# Substitutions in a nanobody against a cupin domain protein

The target is a cupin domain-containing protein from a Gemmatimonadota bacterium.

Target sequence: MDHPISTPQHLAKLVDYQDGSVVSRVLFRGPGGTITLFAFAEGQGLSEHTNPNDAVVQILDGEVSIRIAETIHHVEEGGVLHLPPSVPHALLEGAPFKMLLTLLKVPPRED

Starting nanobody, numbered sequentially: QVQLQESGGGLVQAGGSLRLSCTVSGRSIDDLVIGWFRQAAGKGREFVAAMNVELGFPYHTDSVKGRFTISKDSAKNTMYLQMNSLKPEDTAVYYCAHGDPSANWSRPSSYKNWGQGTQVTVSS

In silico complex, binder last:
Amino acid sequence: MDHPISTPQHLAKLVDYQDGSVVSRVLFRGPGGTITLFAFAEGQGLSEHTNPNDAVVQILDGEVSIRIAETIHHVEEGGVLHLPPSVPHALLEGAPFKMLLTLLKVPPRED
Amino acid sequence: QVQLQESGGGLVQAGGSLRLSCTVSGRSIDDLVIGWFRQAAGKGREFVAAMNVELGFPYHTDSVKGRFTISKDSAKNTMYLQMNSLKPEDTAVYYCAHGDPSANWSRPSSYKNWGQGTQVTVSS
């Protein structure tokens, strides 16, 4: 489950829905960021939050509404959306969906 | 060895607020999923909220959405559960636990180590 992806894989098949749950699977973690796969069962979402880093959401299955500040974005399968740093956002409840989340970090400076 | 210690429980009237803390030692919370569970008398442990700490992704069970907020302080290696608009049915022992970021966030079996628990009692 936690081994590096060293052969080609079909992203949506690497995680399965579990009733009433959010399931995640870390695909890569390093100093430059993380790539995490999620499956949100029906009715599951994430409440409003912020992150100091840029994140990119790619929808692999289903669809989701994402609120960024006061704007609601509907993202269908195959869609991509940037989550800007330090702007409040939420993943709204609804139909099931799978997403790939890429978090982009600024490494510590080595001056 | 990872250890978790809860604090902040107590007695509060319905409609009141409490803030629970979960201080983690032995490992940075930034590498973990931290979950809060609760256990009412005579019942099993019920999922309350969790966060993938590095992503800052908070997840709450339906019955506490809008009332409870999970948050972090990475400098103190501490997680918080802010509980507002408390109801008598929120009365329970509250536990924090840590798990691997590759997990089902709402299942107790996904969590490796648990705190001792802190009692929250909400009177009507």
């Amino acid at each position: 489950m936690d081994h590096p992806i060293s052969t080609p894989q079909h992203l949506a098949k690497l995680v399965d829905y579990q009733d009433g749950s959010v399931v995640s699977r870390v695909l890569f973690r390093g100093p430059g960021g993380t790539i995490t796969l999620f499956a949100f069962a029906e009715g599951q979402g994430l409440s409003e939050h912020t992150n100091p880093n840029d994140a990119v959401v790619q929808i692999l299955d289903g669809e989701v509404s994402i609120r960024i500040a006061e704007t609601i974005h509907h993202v269908e399968e195959g869609g991509v959306l940037h989550l800007p740093p330090s702007v409040p956002h939420a993943l709204l409840e609804g139909a099931p969906f799978k997403m790939l989340l890429t978090l982009l970090k600024v490494p510590p400076r080595e001056d | 060895q990872v250890q978790l210690q809860e604090s902040g429980g107590g007695l509060v009237q319905a409609g009141g607020s409490l803030r629970l803390s979960c201080t983690v030692s032995g490992r940075s919370i930034d590498d973990l999923v931290i979950g809060w569970f609760r256990q009412a008398a005579g019942k099993g442990r019920e999922f309350v909220a969790a966060m993938n700490v590095e992503l800052g992704f908070p997840y709450h069970t339906d019955s506490v959405k809008g009332r409870f907020t999970i948050s972090k302080d990475s400098a103190k290696n501490t997680m918080y559960l802010q509980m507002n608009s408390l109801k008598p049915e929120d009365t329970a022992v509250y536990y924090c636990a840590h798990g691997d970021p590759s997990a089902n966030w709402s299942r107790p079996s996904s969590y490796k180590n648990w705190g001792q628990g802190t009692q929250v009692t909400v009177s009507s």

All structures and binding effects here are model predictions, and experiments might show otherwise.

## Trp105 to Lys, Ser106 to Val

The first parent sequence is the starting nanobody. In its CDR3 loop, Trp105 lies against target Ser24 and Phe38 and hydrogen-bonds to Val22 and Ser24, while Ser106 grazes Gly20 and Ser21. The substitutions make predicted binding far weaker. No reliable complex emerges, plausibly because a charged lysine cannot replace the broad indole ring.

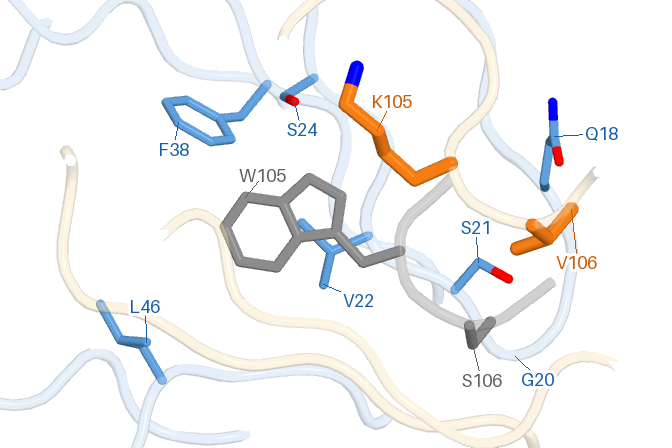
Trp105 to Lys and Ser106 to Val near target Val22, Ser24 and Phe38, with old side chains gray, new ones orange and target residues blue. These views use one predicted model apiece and draw its polar contacts as dashes; a bond that most other predictions lack is treated as absent in the text.

## Phe57 to Asn, Tyr59 to Leu

In CDR2, Phe57 occupies a largely hydrophobic pocket of target Phe38, Leu46, His49, Met99 and Leu101. Tyr59 rests on target Val22 and hydrogen-bonds to Gly20 and Gln44. The predicted effect on binding is very unfavorable. The model finds no dependable placement, and small, polar asparagine probably leaves the pocket underfilled.

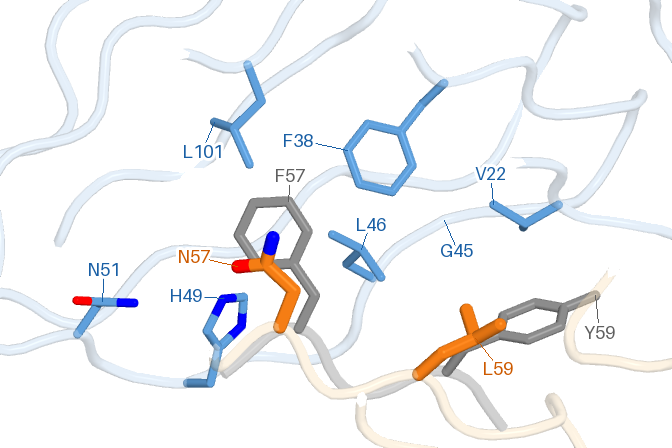
Phe57 to Asn and Tyr59 to Leu near target Val22, Phe38, Leu46 and His49.

## Leu55 to Arg, Gly56 to Leu, Ser106 to Trp

Binder Leu55 contacts target Phe38, Leu101 and Leu103, whereas Gly56 and Ser106 only skim the surface. The variant is predicted to bind far less strongly than the parent sequence. Its position is unresolved; charge on a nonpolar patch or crowding by the larger residues could be responsible.

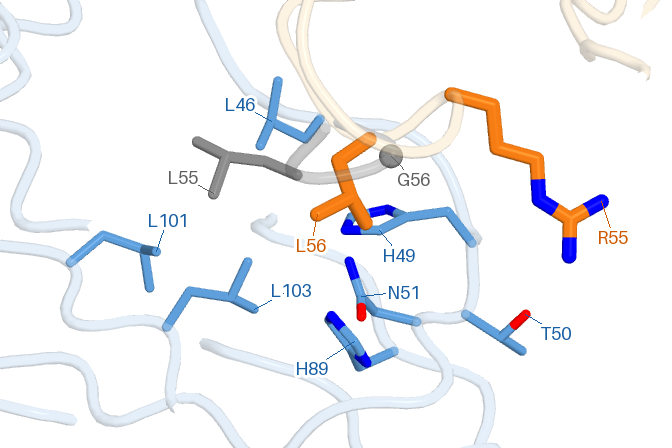
Leu55 to Arg and Gly56 to Leu, superimposed on the parent's pose, near target His49, Asn51 and Leu103.

## Gly56 to Arg, Phe57 to Arg

Binder Gly56 brushes target His49, Thr50 and Asn51, beside the pocket holding Phe57. The model suggests this mutant should bind much less avidly. No credible arrangement appears, consistent with the cost of burying a charge.

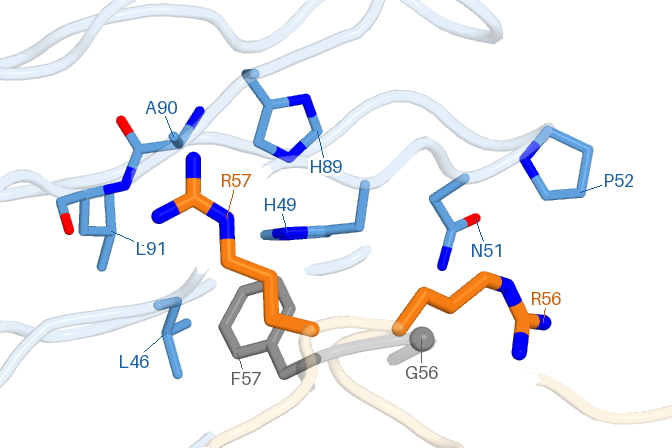
Gly56 to Arg and Phe57 to Arg, superimposed on the parent's pose, near target Leu46, His49 and His89.

## Phe57 to Ile, Pro58 to Ala

Next to the pocket-filling Phe57, binder Pro58 leans on target His49. These substitutions weaken predicted binding. Ile57 retains target Leu46 and His49 but loses Phe38, Met99 and Leu101, and Ala58 trades the His49 contact for a backbone hydrogen bond with Ser47. Hydrophobicity without reach seems insufficient.

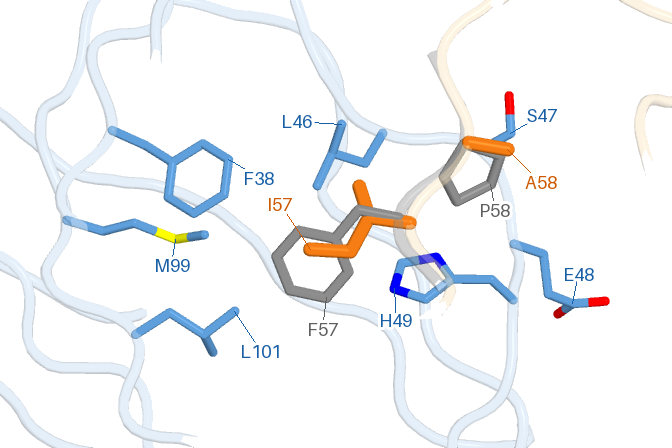
Phe57 to Ile and Pro58 to Ala near target Phe38, Leu46, Ser47 and His49.

## Asp30 to Ser, Ser102 to Phe

Binder Asp30 lightly touches target Arg29, and Ser102 hydrogen-bonds to the backbone of target Val26. The computed verdict on binding is unfavorable. Ser30 has no lasting partner, and Phe102 merely grazes target Ser24 and Arg25. Losing the hydrogen bond or the negative charge near Arg29 may explain this.

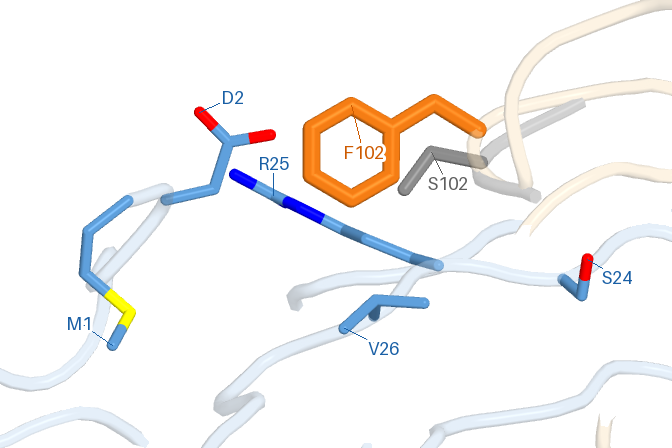
Ser102 to Phe near target Ser24, Arg25 and Val26.

## Ile34 to Val, Phe57 to Ile, Pro58 to Ala

Binder Ile34 has no steady target contact, while Phe57 fills the pocket and Pro58 meets target His49. The variant is expected to bind less strongly than the parent sequence. Val34 stays off the interface and Ile57 packs only against target Leu46, again suggesting an underfilled pocket.

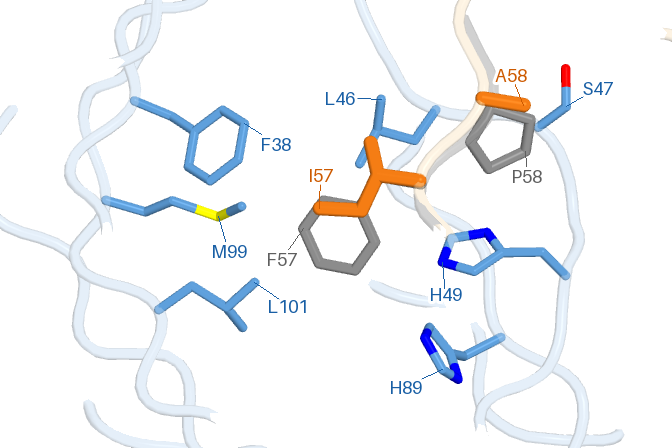
Phe57 to Ile and Pro58 to Ala near target Leu46, Ser47 and His49.

## Leu55 to Val, Pro58 to Leu

Binder Leu55 spans target Phe38, Leu101 and Leu103, and Pro58 touches His49. This mutant should bind less avidly, according to the model. Of its predecessor's packing partners, the shorter Val55 keeps only target Leu101. Leu58 preserves the His49 contact and adds a backbone bond with Ser47, but lacks proline's rigidity. Either change could contribute.

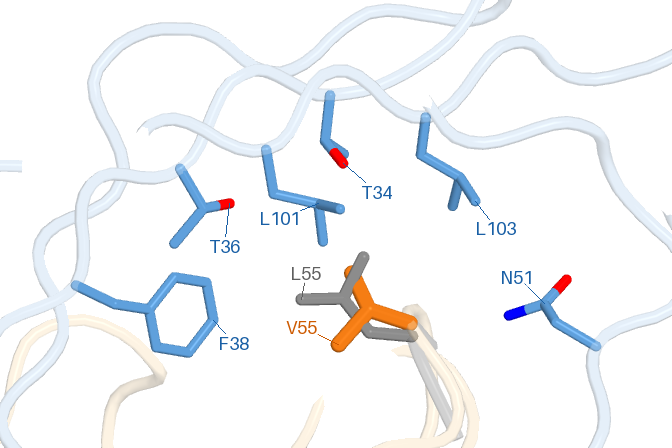
Leu55 to Val near target Phe38, Leu101 and Leu103.

## Phe57 to Lys, Ser102 to Lys

Binder Phe57 sits in the pocket, and Ser102 bonds to target Val26. The lysines make modelled binding far weaker. No trustworthy complex forms, as with the other polar replacements for Phe57, and the parent sequence remains the starting nanobody.

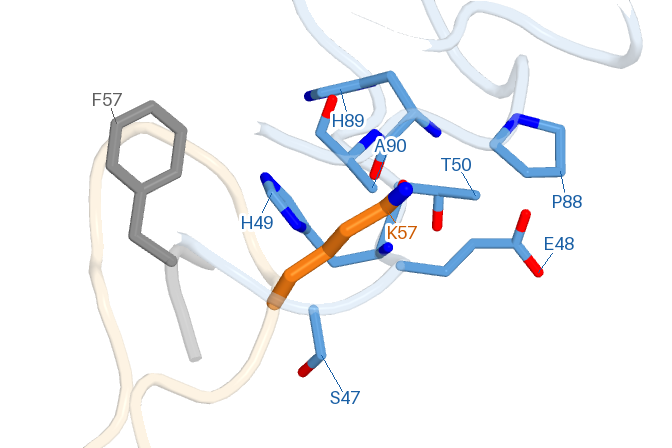
Phe57 to Lys, superimposed on the parent's pose, near target Ser47, His49 and His89.

## Phe57 to Trp, Tyr59 to Phe, Pro101 to Leu

Binder Phe57 fills the pocket, Tyr59 bonds to target Gly20 and Gln44, and the backbone of Pro101 bonds to target Ser24. The predicted effect on binding is favorable, and this variant becomes the parent sequence.

Trp57 keeps the pocket contacts, reaches target Leu91 and hydrogen-bonds to His49. Phe59 gives up its hydrogen bonds but packs against target Ser21, Val22 and Gln44. Binder Leu101 retains the backbone bond and adds packing against target Val26 and Arg29. Broader packing probably helps, though no single substitution can be credited.

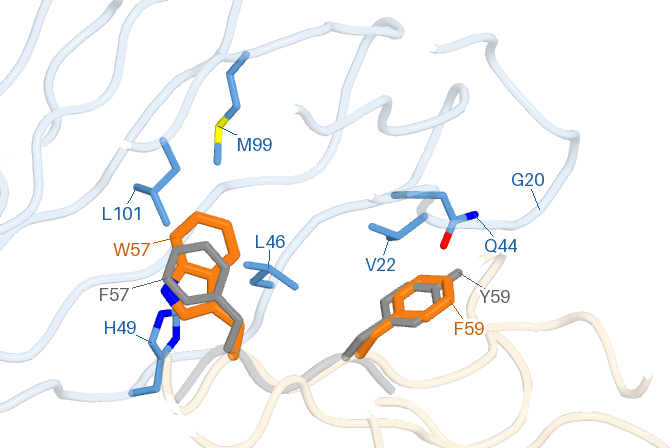
Phe57 to Trp and Tyr59 to Phe near target Val22, Gln44, His49 and Met99.

## Leu55 to Ile, Asn104 to Ser, Ser106 to Asp

Binder Leu55 covers its nonpolar patch, Asn104 lies against target Gln18 and Val23, and both Asn104 and Ser106 hydrogen-bond to target Ser21. The variant is predicted to bind less strongly than the new parent sequence. Ile55 loses target Leu103, Ser104 keeps only a hydrogen bond to Gln18, and Asp106 still engages Ser21. Reduced packing is a likely cause.

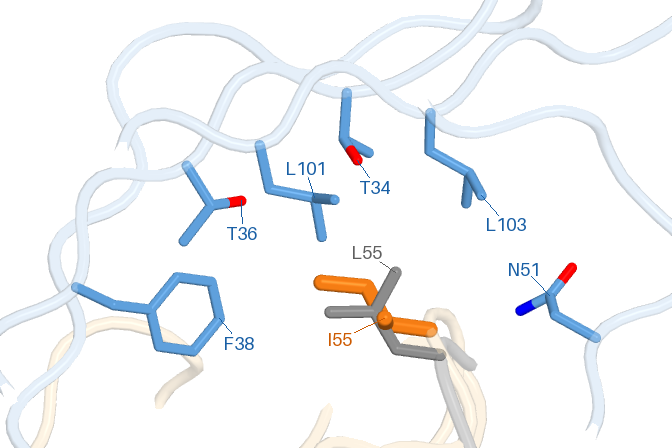
Leu55 to Ile near target Phe38, Leu101 and Leu103.

## Glu54 to Leu, Gly56 to Ser, Asn104 to Met

Binder Glu54 forms salt bridges with target Arg29 and Lys105, Gly56 skims His49 and Asn51, and Asn104 bonds to Ser21. The model expects this mutant to bind less avidly. Leu54 touches only target Thr34, Ser56 remains peripheral, and Met104 keeps its packing without the hydrogen bond. The lost charge pairing probably matters.

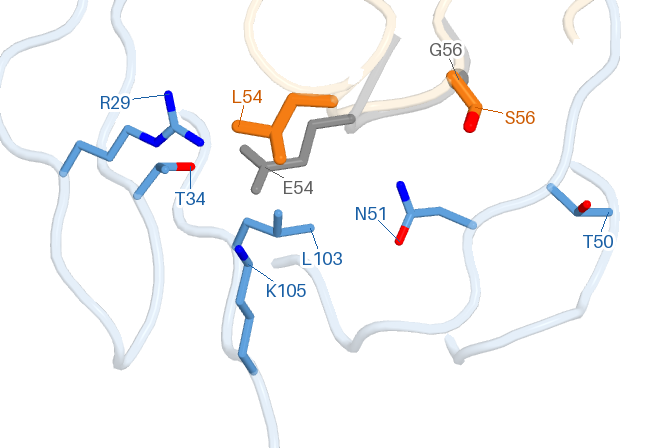
Glu54 to Leu and Gly56 to Ser near target Arg29, Thr34, Asn51 and Lys105.

## Ser102 to Asn, Trp105 to Val

Binder Ser102 bonds to target Val26, while Trp105 covers Val22, Ser24 and Phe38. The substitutions make predicted binding far weaker. Asn102 keeps its bond and gains target Asp2 and Arg25, but Val105 holds only Val22. This pattern points toward the missing indole, without isolating it.

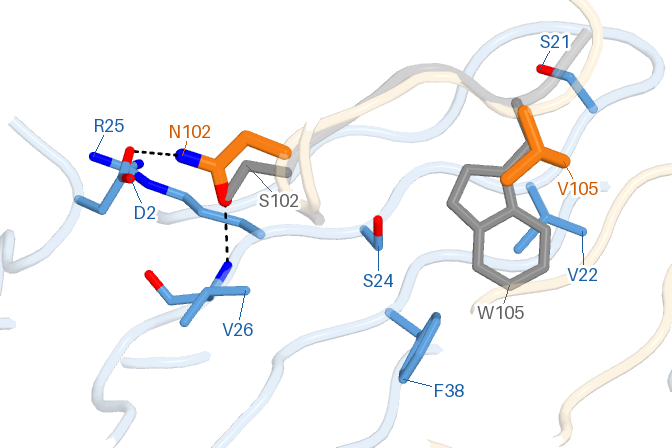
Ser102 to Asn and Trp105 to Val near target Val22, Ser24, Val26 and Phe38.

## Asp31 to Glu, Leu55 to Phe, Leu101 to Ile

Binder Asp31 forms a salt bridge with target Arg29, Leu55 covers the patch around Phe38, and binder Leu101 touches Val26 and Arg29. The computed effect on binding is strongly unfavorable. Phe55 extends to target Thr34 and Thr36, but Glu31 loses the salt bridge and Ile101 loses Arg29. Even conservative changes can apparently disturb the fit around this arginine.

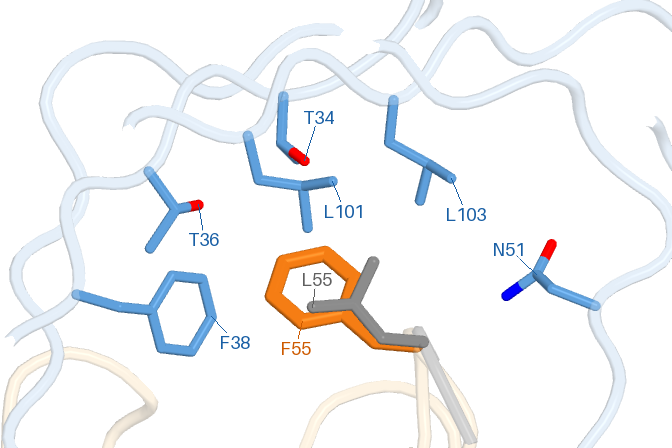
Leu55 to Phe near target Thr34, Thr36, Phe38 and Leu103.

## Leu55 to Ile, Ser102 to Asp, Trp105 to Glu

Binder Leu55 and Trp105 both contact target Phe38, and Ser102 bonds to Val26. The variant is expected to bind far less strongly than the parent sequence. Asp102 preserves its bond, but Ile55 shifts to target Thr36 and Leu101, and Glu105 retains only a hydrogen bond to Ser24. Both lose Phe38, a plausible source of the decline.

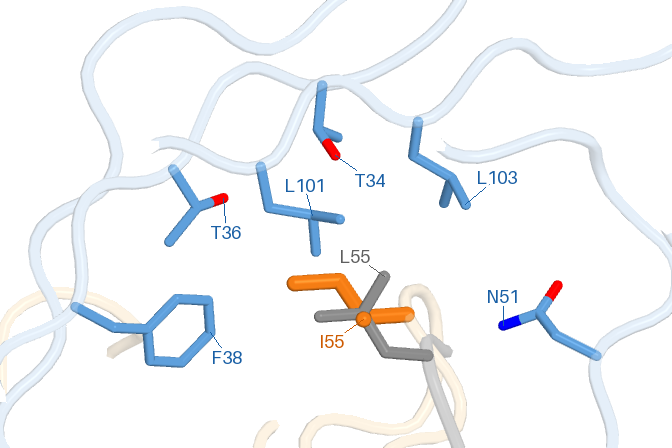
Leu55 to Ile near target Thr36, Phe38 and Leu101.

## Trp57 to Phe, Lys112 to Glu

Binder Trp57 fills the pocket as far as target Leu91, while Lys112 has no steady partner. The model indicates this mutant should bind more avidly, so it becomes the parent sequence. Phe57 gives up target Leu91 and the His49 hydrogen bond, and Glu112 stays off the interface. The contacts do not explain the gain, but tryptophan's extra reach appears dispensable.

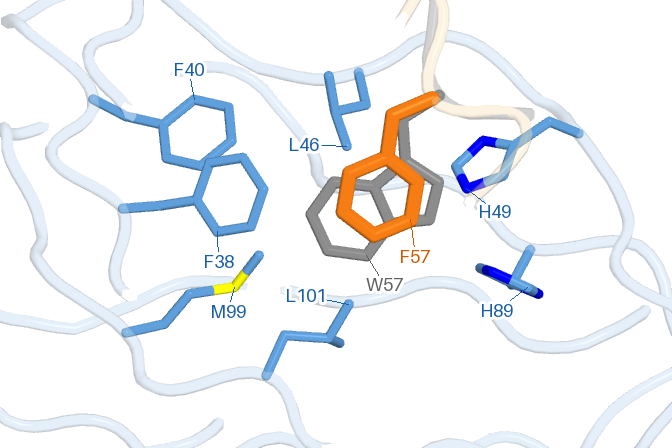
Trp57 to Phe near target Phe38, Leu46, His49 and Met99.

## Pro58 to Ala, Phe59 to Tyr

Binder Pro58 rests on target His49, and Phe59 on Ser21, Val22 and Gln44. These substitutions weaken predicted binding. Ala58 bonds to target Ser47 and Tyr59 regains its bonds to Gly20 and Gln44, but packing against His49 and Ser21 disappears. The added hydrogen bonds seemingly fail to compensate for lost packing or loop rigidity.

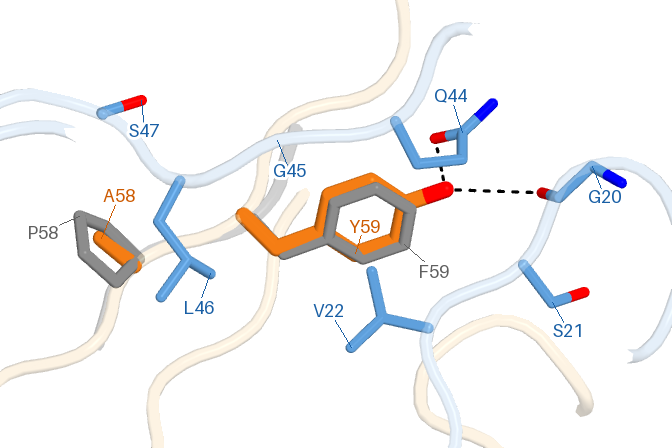
Pro58 to Ala and Phe59 to Tyr near target Gly20, Val22, Gln44 and Ser47.

## Phe59 to Trp, Leu101 to Ile

Binder Phe59 lies across target Ser21, Val22 and Gln44, and binder Leu101 meets Val26 and Arg29. The predicted effect on binding is very unfavorable. Trp59 adds target Gly20 and a bond to Gln44, yet Ile101 again loses Arg29, and binder Ala103 and Ser106 lose backbone hydrogen bonds. Isoleucine's branching near the backbone may disturb CDR3, although the bulkier Trp59 could also contribute.

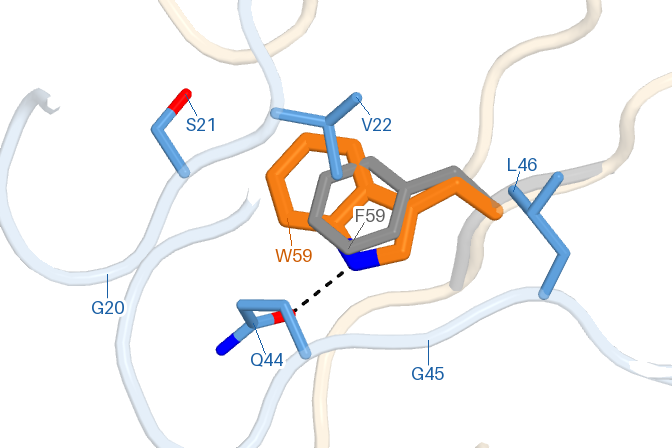
Phe59 to Trp near target Gly20, Ser21, Val22 and Gln44.

## Gly99 to Ala, Ser110 to Asp

Neither of these binder CDR3 residues has a steady target contact. The variant is predicted to bind more strongly than the parent sequence, and both substitutions are kept. The new residues also stay clear of the target, so contacts offer no explanation. Alanine might stiffen the loop, or aspartate might alter its electrostatics.

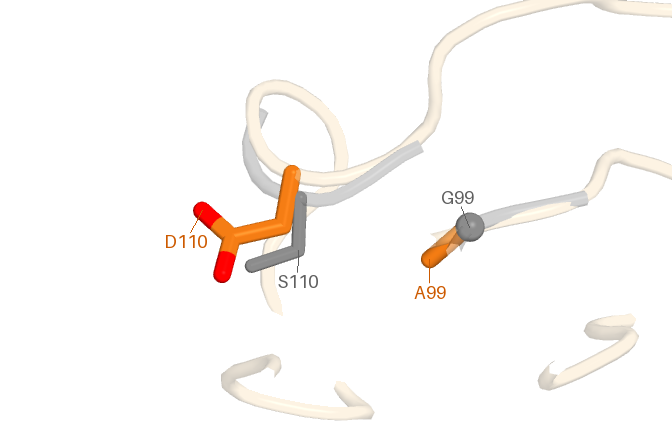
Gly99 to Ala and Ser110 to Asp, with no target residue close enough to be drawn.

## What the target wants from a binder

The best design carries Tyr59 to Phe, Gly99 to Ala, Pro101 to Leu, Ser110 to Asp and Lys112 to Glu. Its interface is confidently modelled, and its predicted binding is far stronger than that of the starting nanobody.

Final sequence: QVQLQESGGGLVQAGGSLRLSCTVSGRSIDDLVIGWFRQAAGKGREFVAAMNVELGFPFHTDSVKGRFTISKDSAKNTMYLQMNSLKPEDTAVYYCAHADLSANWSRPSDYENWGQGTQVTVSS

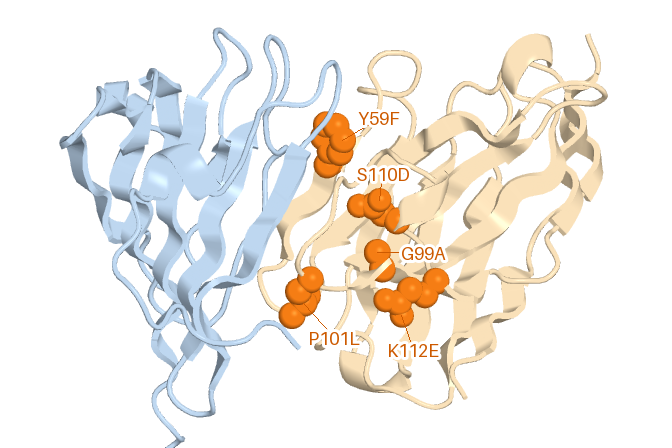
The final complex, with the target pale blue, the binder pale orange and side chains that differ from the start as orange spheres.

Because every variant combines substitutions, preferences at single positions are inferences. In CDR2, the predictions favor an aromatic residue at binder position 57, with phenylalanine sufficient for the pocket of target Phe38, Leu46, His49, Met99 and Leu101. Around it they favor Leu55 on the adjoining nonpolar patch, a compact Gly56, Pro58 against target His49 and Phe59 over target Val22 and Gln44.

In CDR3, they favor Trp105 against target Val22, Ser24 and Phe38, and leucine at binder position 101 against target Val26 and Arg29. Small polar residues at binder positions 102, 104 and 106 supply hydrogen bonds along the same stretch. Acidic binder Asp31 and Glu54 complement target Arg29, with Glu54 also pairing with Lys105.

The predictions disfavor polar or smaller residues at binder positions 57 and 105, branching near the backbone at 55 and 101, and loss of the salt bridges. Extra contacts do not guarantee a better design, and substitutions away from the interface can still improve predicted binding.